The surface covered by this antibody Fv is a patch of loops and helices on a ribosomal protein eL8/eL30/eS12/Gadd45 domain-containing protein from Staphylococcus felis. It mixes charged side chains with an exposed phenylalanine. Every structure and effect described here is a model's prediction, untested by experiment.

Target: MNHQSFLNFLGIAMRAGKVKTGEAVILTELKKKQLKLVLIAKDASKNTQHQMINKCNTYQIPYRIVCDRFELGNALGKSARVNVGITDQGFAKKLISMIDE

Starting Fv: VH: DVQLQESGPSLVKPSQTLSLTCSVTGDSITSDNWSWIRKFPGNRLEYMGYVFSDGSARYNPSLKSRISITRDTSKNQYYLDLNSVTTEDTATYYCANFFQEYWGQGTLVTVSA VL: DIVLTQSPATLSVTPGNSVSLSCRASQSVEKNLHWYQQKSHESPRLLIKAASTRASGIPSRFSGSGSGTDFTLSINSVETEDFGMYFCQQMSKFPITFGGGTKLEIK

The two are predicted to dock like this:
Amino acid sequence: MNHQSFLNFLGIAMRAGKVKTGEAVILTELKKKQLKLVLIAKDASKNTQHQMINKCNTYQIPYRIVCDRFELGNALGKSARVNVGITDQGFAKKLISMIDE
Amino acid sequence: DVQLQESGPSLVKPSQTLSLTCSVTGDSITSDNWSWIRKFPGNRLEYMGYVFSDGSARYNPSLKSRISITRDTSKNQYYLDLNSVTTEDTATYYCANFFQEYWGQGTLVTVSA
Amino acid sequence: DIVLTQSPATLSVTPGNSVSLSCRASQSVEKNLHWYQQKSHESPRLLIKAASTRASGIPSRFSGSGSGTDFTLSINSVETEDFGMYFCQQMSKFPITFGGGTKLEIK
């Protein structure tokens, strides 16, 4: 995966209004089935990763463990972030293809 | 009951490499991220960097290419190597988990000719 | 790098009185601000994480508040065991940085 291209595209998704962040917000959007992808930082705690993965599996939403919290936060113009939700299928599909590449 | 213990030399000459070991007991080093932090004379703390659970690392830019943090999962240890030291690297060196809930006791390293 | 400015540099207090220690960030760190205590010849001890959450085993006389750029550590009814150094730390942006510390000493 080209890290900088991925992070740049994540920034585009944020500016398009297709990104949610914050554990409580992401859990709410998962319950509403409004998320198409959840990104989880690889430096998130074991408990944080397990909790979010379990919720994604419950609501059948794809997830990927990628980047660190500082990279994710910076791509969004925010403080460090361990969870990032994508609300648009087109952005989600492209992001997944970049990670799996 | 996670415990961390630093080990290594207490005296290093300028231009040499400072090498320290952190031994971790009570948890696997693959279950957390692990950091090196140092405290200079005068009570200034510097976060040096950390190693991820997958073995990759992130370093403070102030240390540039002088720093390496690595690990050996079979020994449950992680390591600091700091190259080309000067007297300004004299400090107490701590190992800690990522969120610094657990700290080693610290080891004073003096860089002196 | 995010600079954390702690004030005052030294704070003298009679045991039993309450104090507040200040930490100001050069840019917003949201709530990614942590407080540590370090007594002489000891390792730092985590007191407060995420601006306001006490770490495990920390007495209730310690409390933290603030978000963004201005943060406060409060100690109600200071005890003799509380004297020492106090540091704030941000984990909002890399590199992670610490404040210069406040020394809490007996008046």

Binder residues are marked heavy or light and numbered sequentially along each chain; unmarked residues are the target's. Each mutant is made from, and compared with, the incumbent, the best design so far.

## Heavy R58V

Q: What happens when heavy R58V puts a short hydrophobic side chain in CDR-H2?

A: It is predicted to destabilize the complex greatly. The arginine lies against D68 and forms a salt bridge, which valine cannot do. That loss may explain why the mutant has no reliable modelled placement.

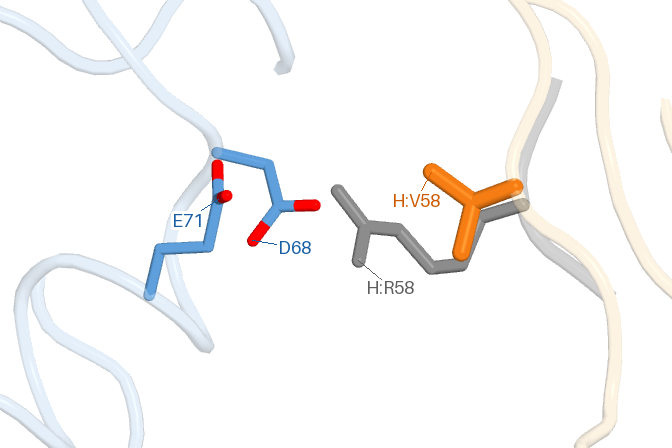
Heavy R58V near D68 and E71, with the old side chain gray, the new one orange and target residues blue. These views use one predicted model apiece and draw its polar contacts as dashes; a bond that most other predictions lack is treated as absent in the text.

## Heavy F52L

Q: How does heavy F52L, removing a ring from CDR-H2, fare?

A: It is computed to be favorable and becomes the incumbent. Phenylalanine rests against K42, D43 and D68, whereas leucine keeps only K42 and D43. A smaller side chain may fit more easily among these charged residues.

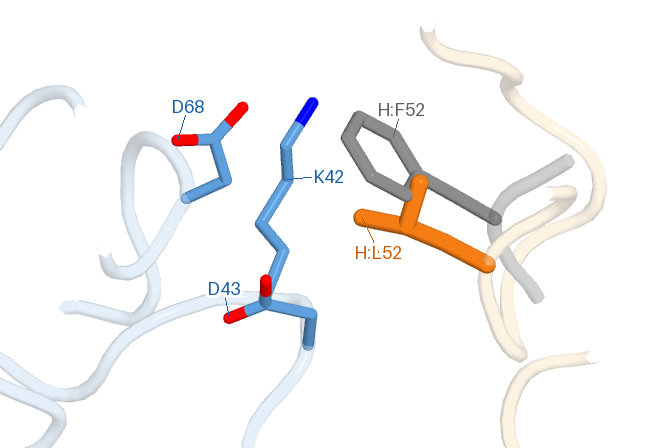
Heavy F52L with K42, D43 and D68.

## Light E30G

Q: What does light E30G do in CDR-L1?

A: The computed effect is strongly unfavorable. Glutamate nestles against S79, hydrogen-bonds to its backbone and forms a salt bridge with R81. Glycine has no side chain to do this work, and the mutant's position on the target is uncertain.

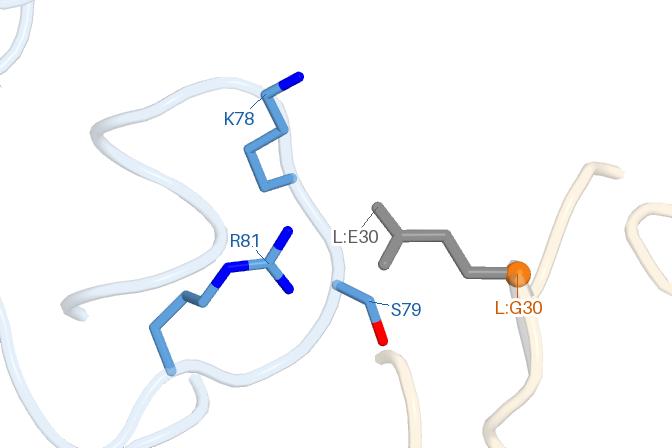
Light E30G, laid onto the earlier design's pose, with K78, S79 and R81.

## Light E30K

Q: And if light E30K reverses the charge instead?

A: A large destabilization is predicted, again without a dependable structure. Lysine would replace the salt bridge with a positive charge near R81, which probably repels it.

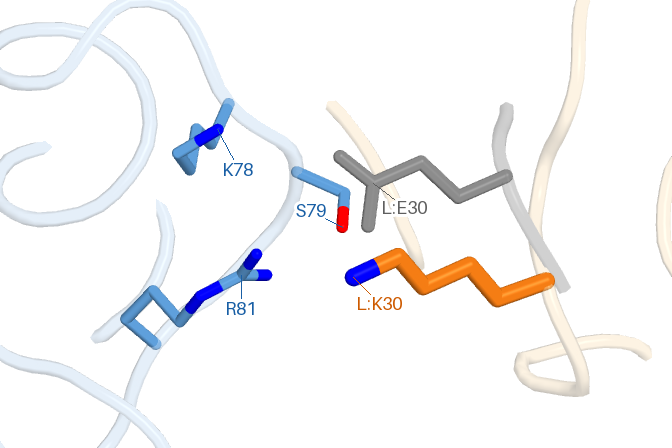
Light E30K beside K78, S79 and R81.

## Light F94W

Q: What comes of enlarging a CDR-L3 ring with light F94W?

A: The edit is predicted to stabilize the complex and is kept. Both rings pack against F70, and tryptophan's broader face may cover it better.

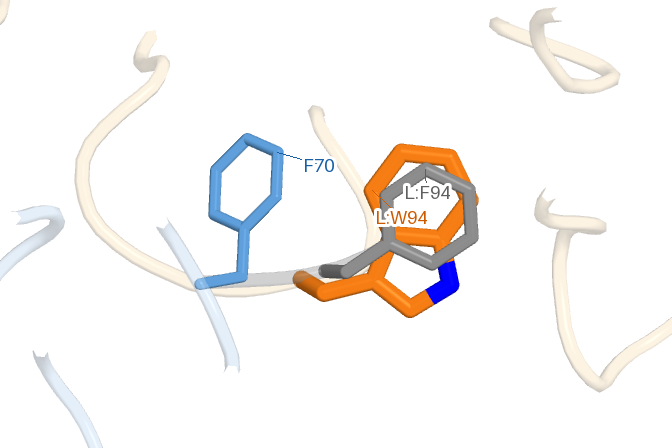
Light F94W beside F70.

## Heavy T30S, S53T, F98Y and light S92N

Q: How do heavy T30S, heavy S53T, heavy F98Y and light S92N behave together?

A: They are computed to be highly unfavorable. In CDR-H3, heavy F98 rests on R69 and F70, but the tyrosine hydrogen-bonds to D43, while heavy N33 and heavy Y50 lose their bonds to that aspartate. Faint contacts from heavy 30 to K46 and heavy 53 to K42 vanish. New hydrogen bonds, light N92 to S79 and heavy Y50 to D68, do not compensate. Competition for D43 is plausible, though no edit is isolated.

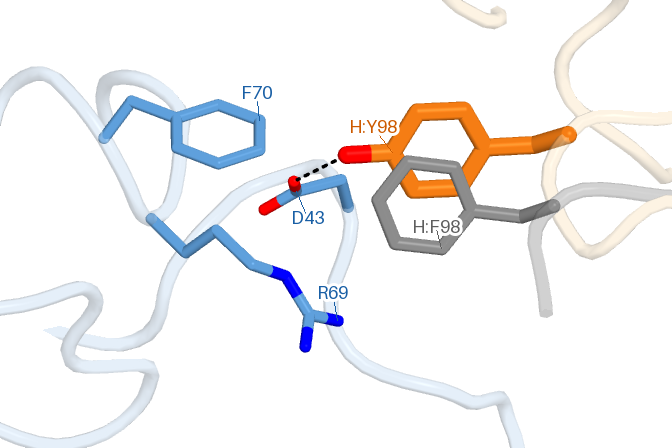
Heavy F98Y with D43, R69 and F70.

## Light K93V

Q: What is the effect of light K93V in CDR-L3?

A: It is predicted to destabilize the complex severely. Lysine hydrogen-bonds to the K78 backbone, whereas valine merely grazes F70. Light E30 and light N32 also lose hydrogen bonds to S79, and F70 exchanges heavy F98 for heavy R58. The lysine may hold the light chain in register with this target loop.

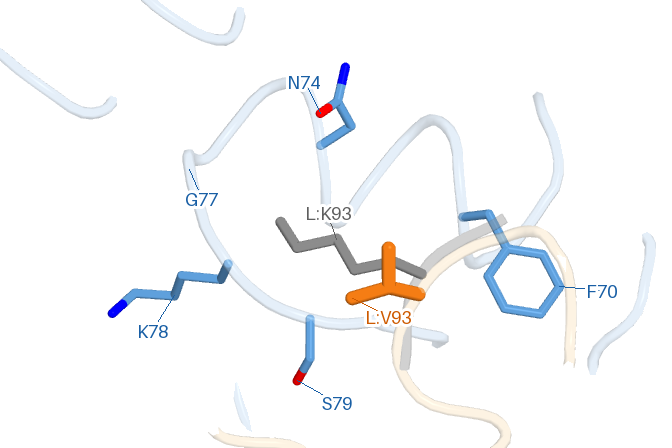
Light K93V with F70, N74, K78 and S79.

## Light S92R

Q: How does light S92R, next door, turn out?

A: It is computed to be very unfavorable, leaving no trustworthy placement. The serine's backbone hydrogen-bonds to that of A80, and so close an approach may leave little room for arginine.

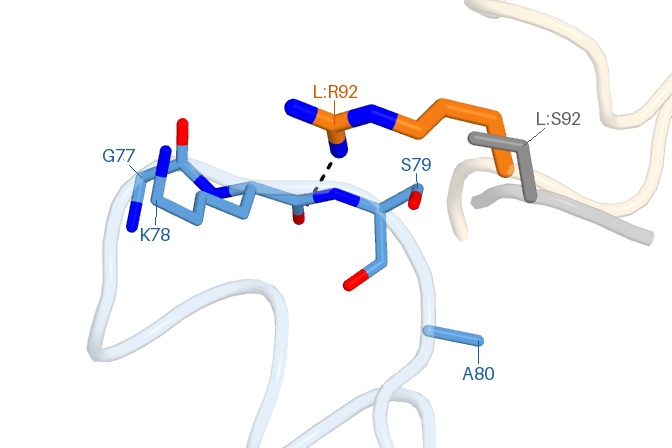
Light S92R with G77, K78, S79 and A80.

## Heavy L52F and light E30D, N32D, W94F

Q: What if the reversions heavy L52F and light W94F accompany light E30D and light N32D?

A: The set is predicted to destabilize the complex greatly, and its contacts cannot be assigned with confidence. It undoes earlier gains beside K42, D43 and F70. The shorter light D30 may also reach S79 and R81 poorly, while light D32 replaces a hydrogen-bond partner of S79. Their shares cannot be separated.

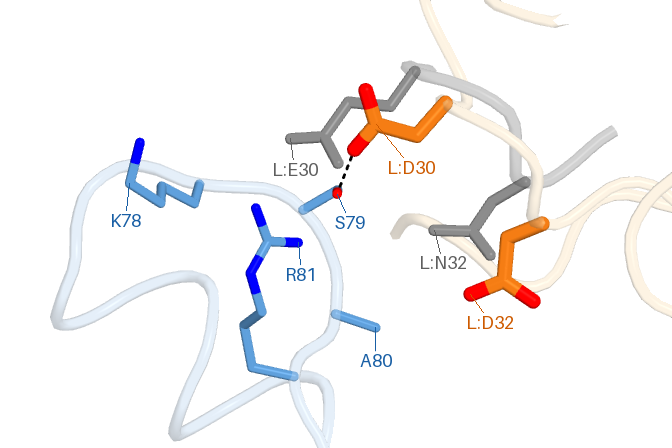
Light E30D and light N32D with K78, S79, A80 and R81.

## Heavy F99H

Q: Where does heavy F99H, in CDR-H3, lead?

A: To a predicted stabilization and a new incumbent. Phenylalanine presses against R69, while histidine only brushes it, so the contacts do not explain the gain. A more polar ring may suit the charged surroundings.

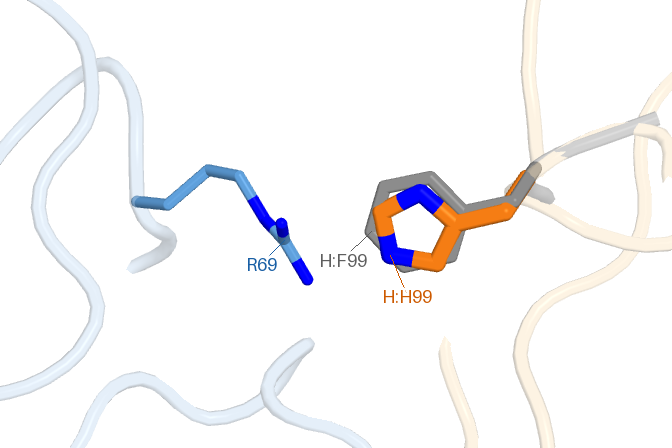
Heavy F99H beside R69.

## Heavy S53I, Q100M and light N32D, S92A

Q: What about combining heavy S53I, heavy Q100M, light N32D and light S92A?

A: The combination is computed to be favorable, and all four edits carry forward. Light A92 keeps the backbone bond to A80 and adds packing against S79. Where serine only grazes K42, heavy I53 also skims A44, S45, K46 and Q49. Heavy S31 gains a backbone bond to K46, although heavy D54 loses its salt bridge to K42. Neither heavy M100 nor light D32 contacts the target consistently. No single edit can be credited.

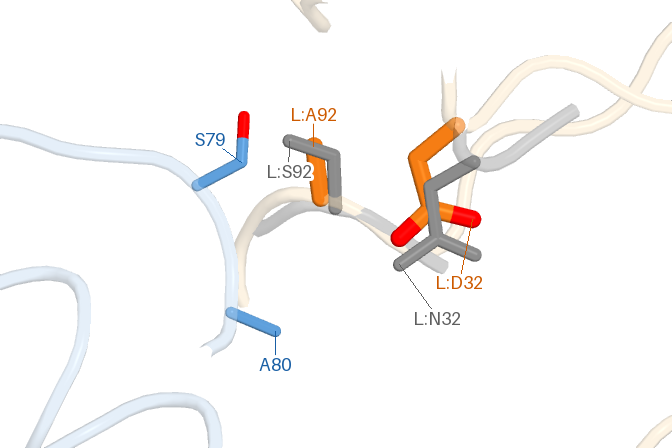
Light S92A and light N32D with S79 and A80.

## Heavy N33Q

Q: What follows when heavy N33Q lengthens an amide in CDR-H1?

A: The computed result is unfavorable. Either amide touches D43 and hydrogen-bonds to its backbone, but the neighbors change. Heavy L52 leaves K42, and K46 trades its bond with heavy S31 for contacts with heavy T30 and heavy I53. The extra length may nudge these loops aside.

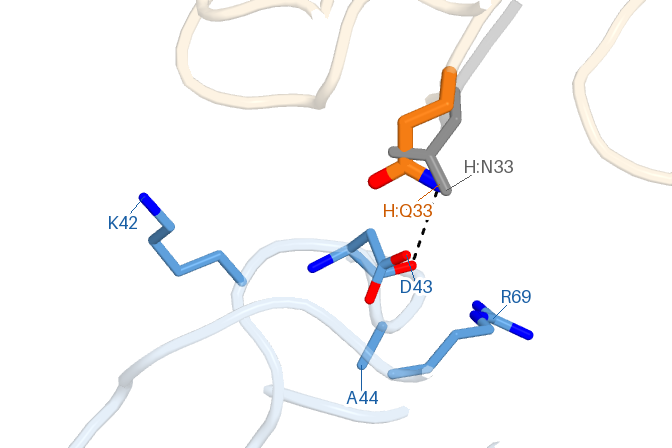
Heavy N33Q with K42, D43, A44 and R69.

## Heavy R58G

Q: How does the complex respond to heavy R58G?

A: Strong destabilization is predicted. The salt bridge to D68 disappears, and heavy Y50 loses hold of D43 and F70, although heavy H99 gains a hydrogen bond to R69. Like valine, glycine suggests that this position needs arginine's reach and charge.

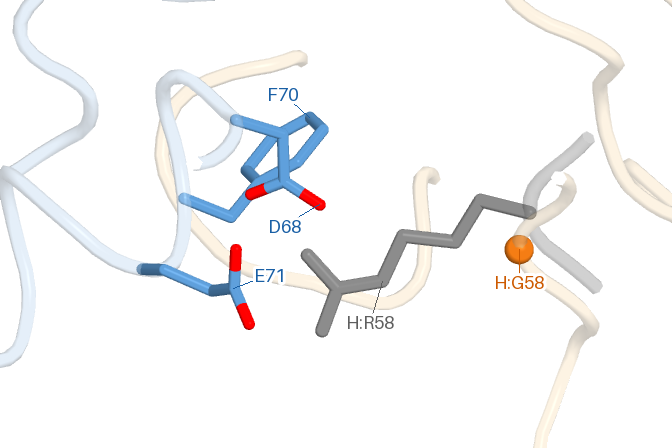
Heavy R58G with D68, F70 and E71.

## Light E30R

Q: What does light E30R bring?

A: It is computed to be strongly unfavorable. Glutamate's bonds to S79 and R81 give way to a positive charge close to R81, and light A92 stops packing against S79. As with lysine, repulsion probably contributes.

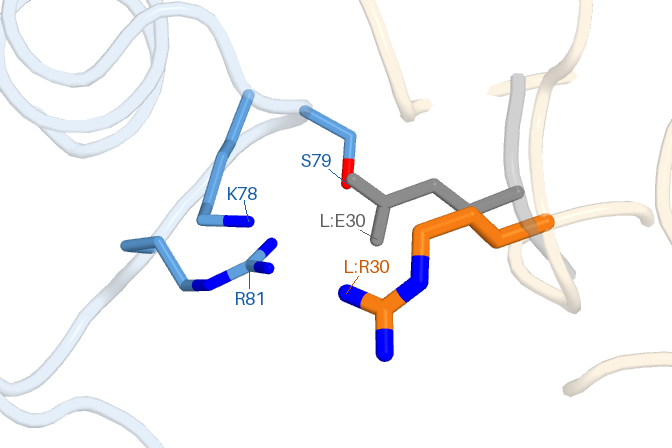
Light E30R near K78, S79 and R81.

## Light E30G in a new background

Q: How does light E30G fare on the present incumbent?

A: It is predicted to destabilize the complex, though less sharply than before. Glycine makes no lasting contact in place of those with S79 and R81. The edits adopted since may cushion the loss.

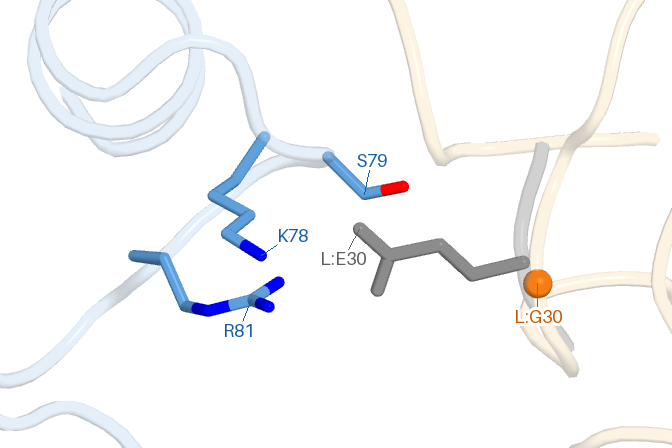
Light E30G with K78, S79 and R81.

## What this target wants

The best design carries heavy F52L, S53I, F99H and Q100M with light N32D, S92A and F94W. Its interface is modelled with confidence, and it is computed to be far more favorable than the start.

Best design: VH: DVQLQESGPSLVKPSQTLSLTCSVTGDSITSDNWSWIRKFPGNRLEYMGYVLIDGSARYNPSLKSRISITRDTSKNQYYLDLNSVTTEDTATYYCANFHMEYWGQGTLVTVSA VL: DIVLTQSPATLSVTPGNSVSLSCRASQSVEKDLHWYQQKSHESPRLLIKAASTRASGIPSRFSGSGSGTDFTLSINSVETEDFGMYFCQQMAKWPITFGGGTKLEIK

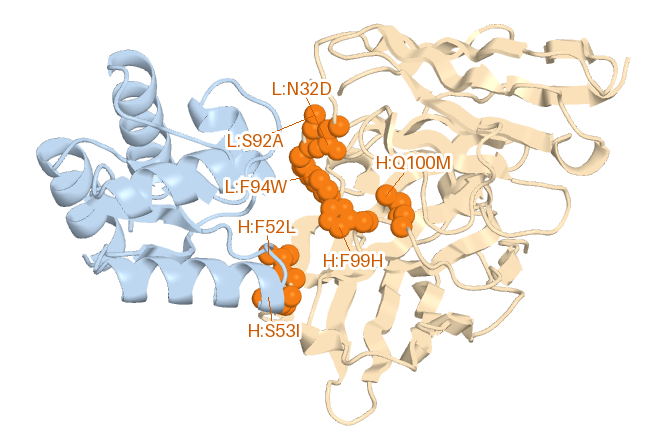
The whole final complex, with the target pale blue, the binder pale orange and side chains that differ from the start as orange spheres.

The predictions favor complementary charges: glutamate at light 30 for S79 and R81, and arginine at heavy 58 for D68. Lysine at light 93 bonds to the K78 backbone. Around F70 they favor hydrophobic cover from light W94, light I96, heavy Y50 and heavy F98. D43 takes hydrogen bonds from heavy N33 and heavy Y50, with leucine preferred to phenylalanine at heavy 52. A small residue appears to suit light 92, and histidine suits heavy 99.

They disfavor removing either salt bridge, placing positive charge near R81, putting arginine at light 92 or valine at light 93, and lengthening heavy N33.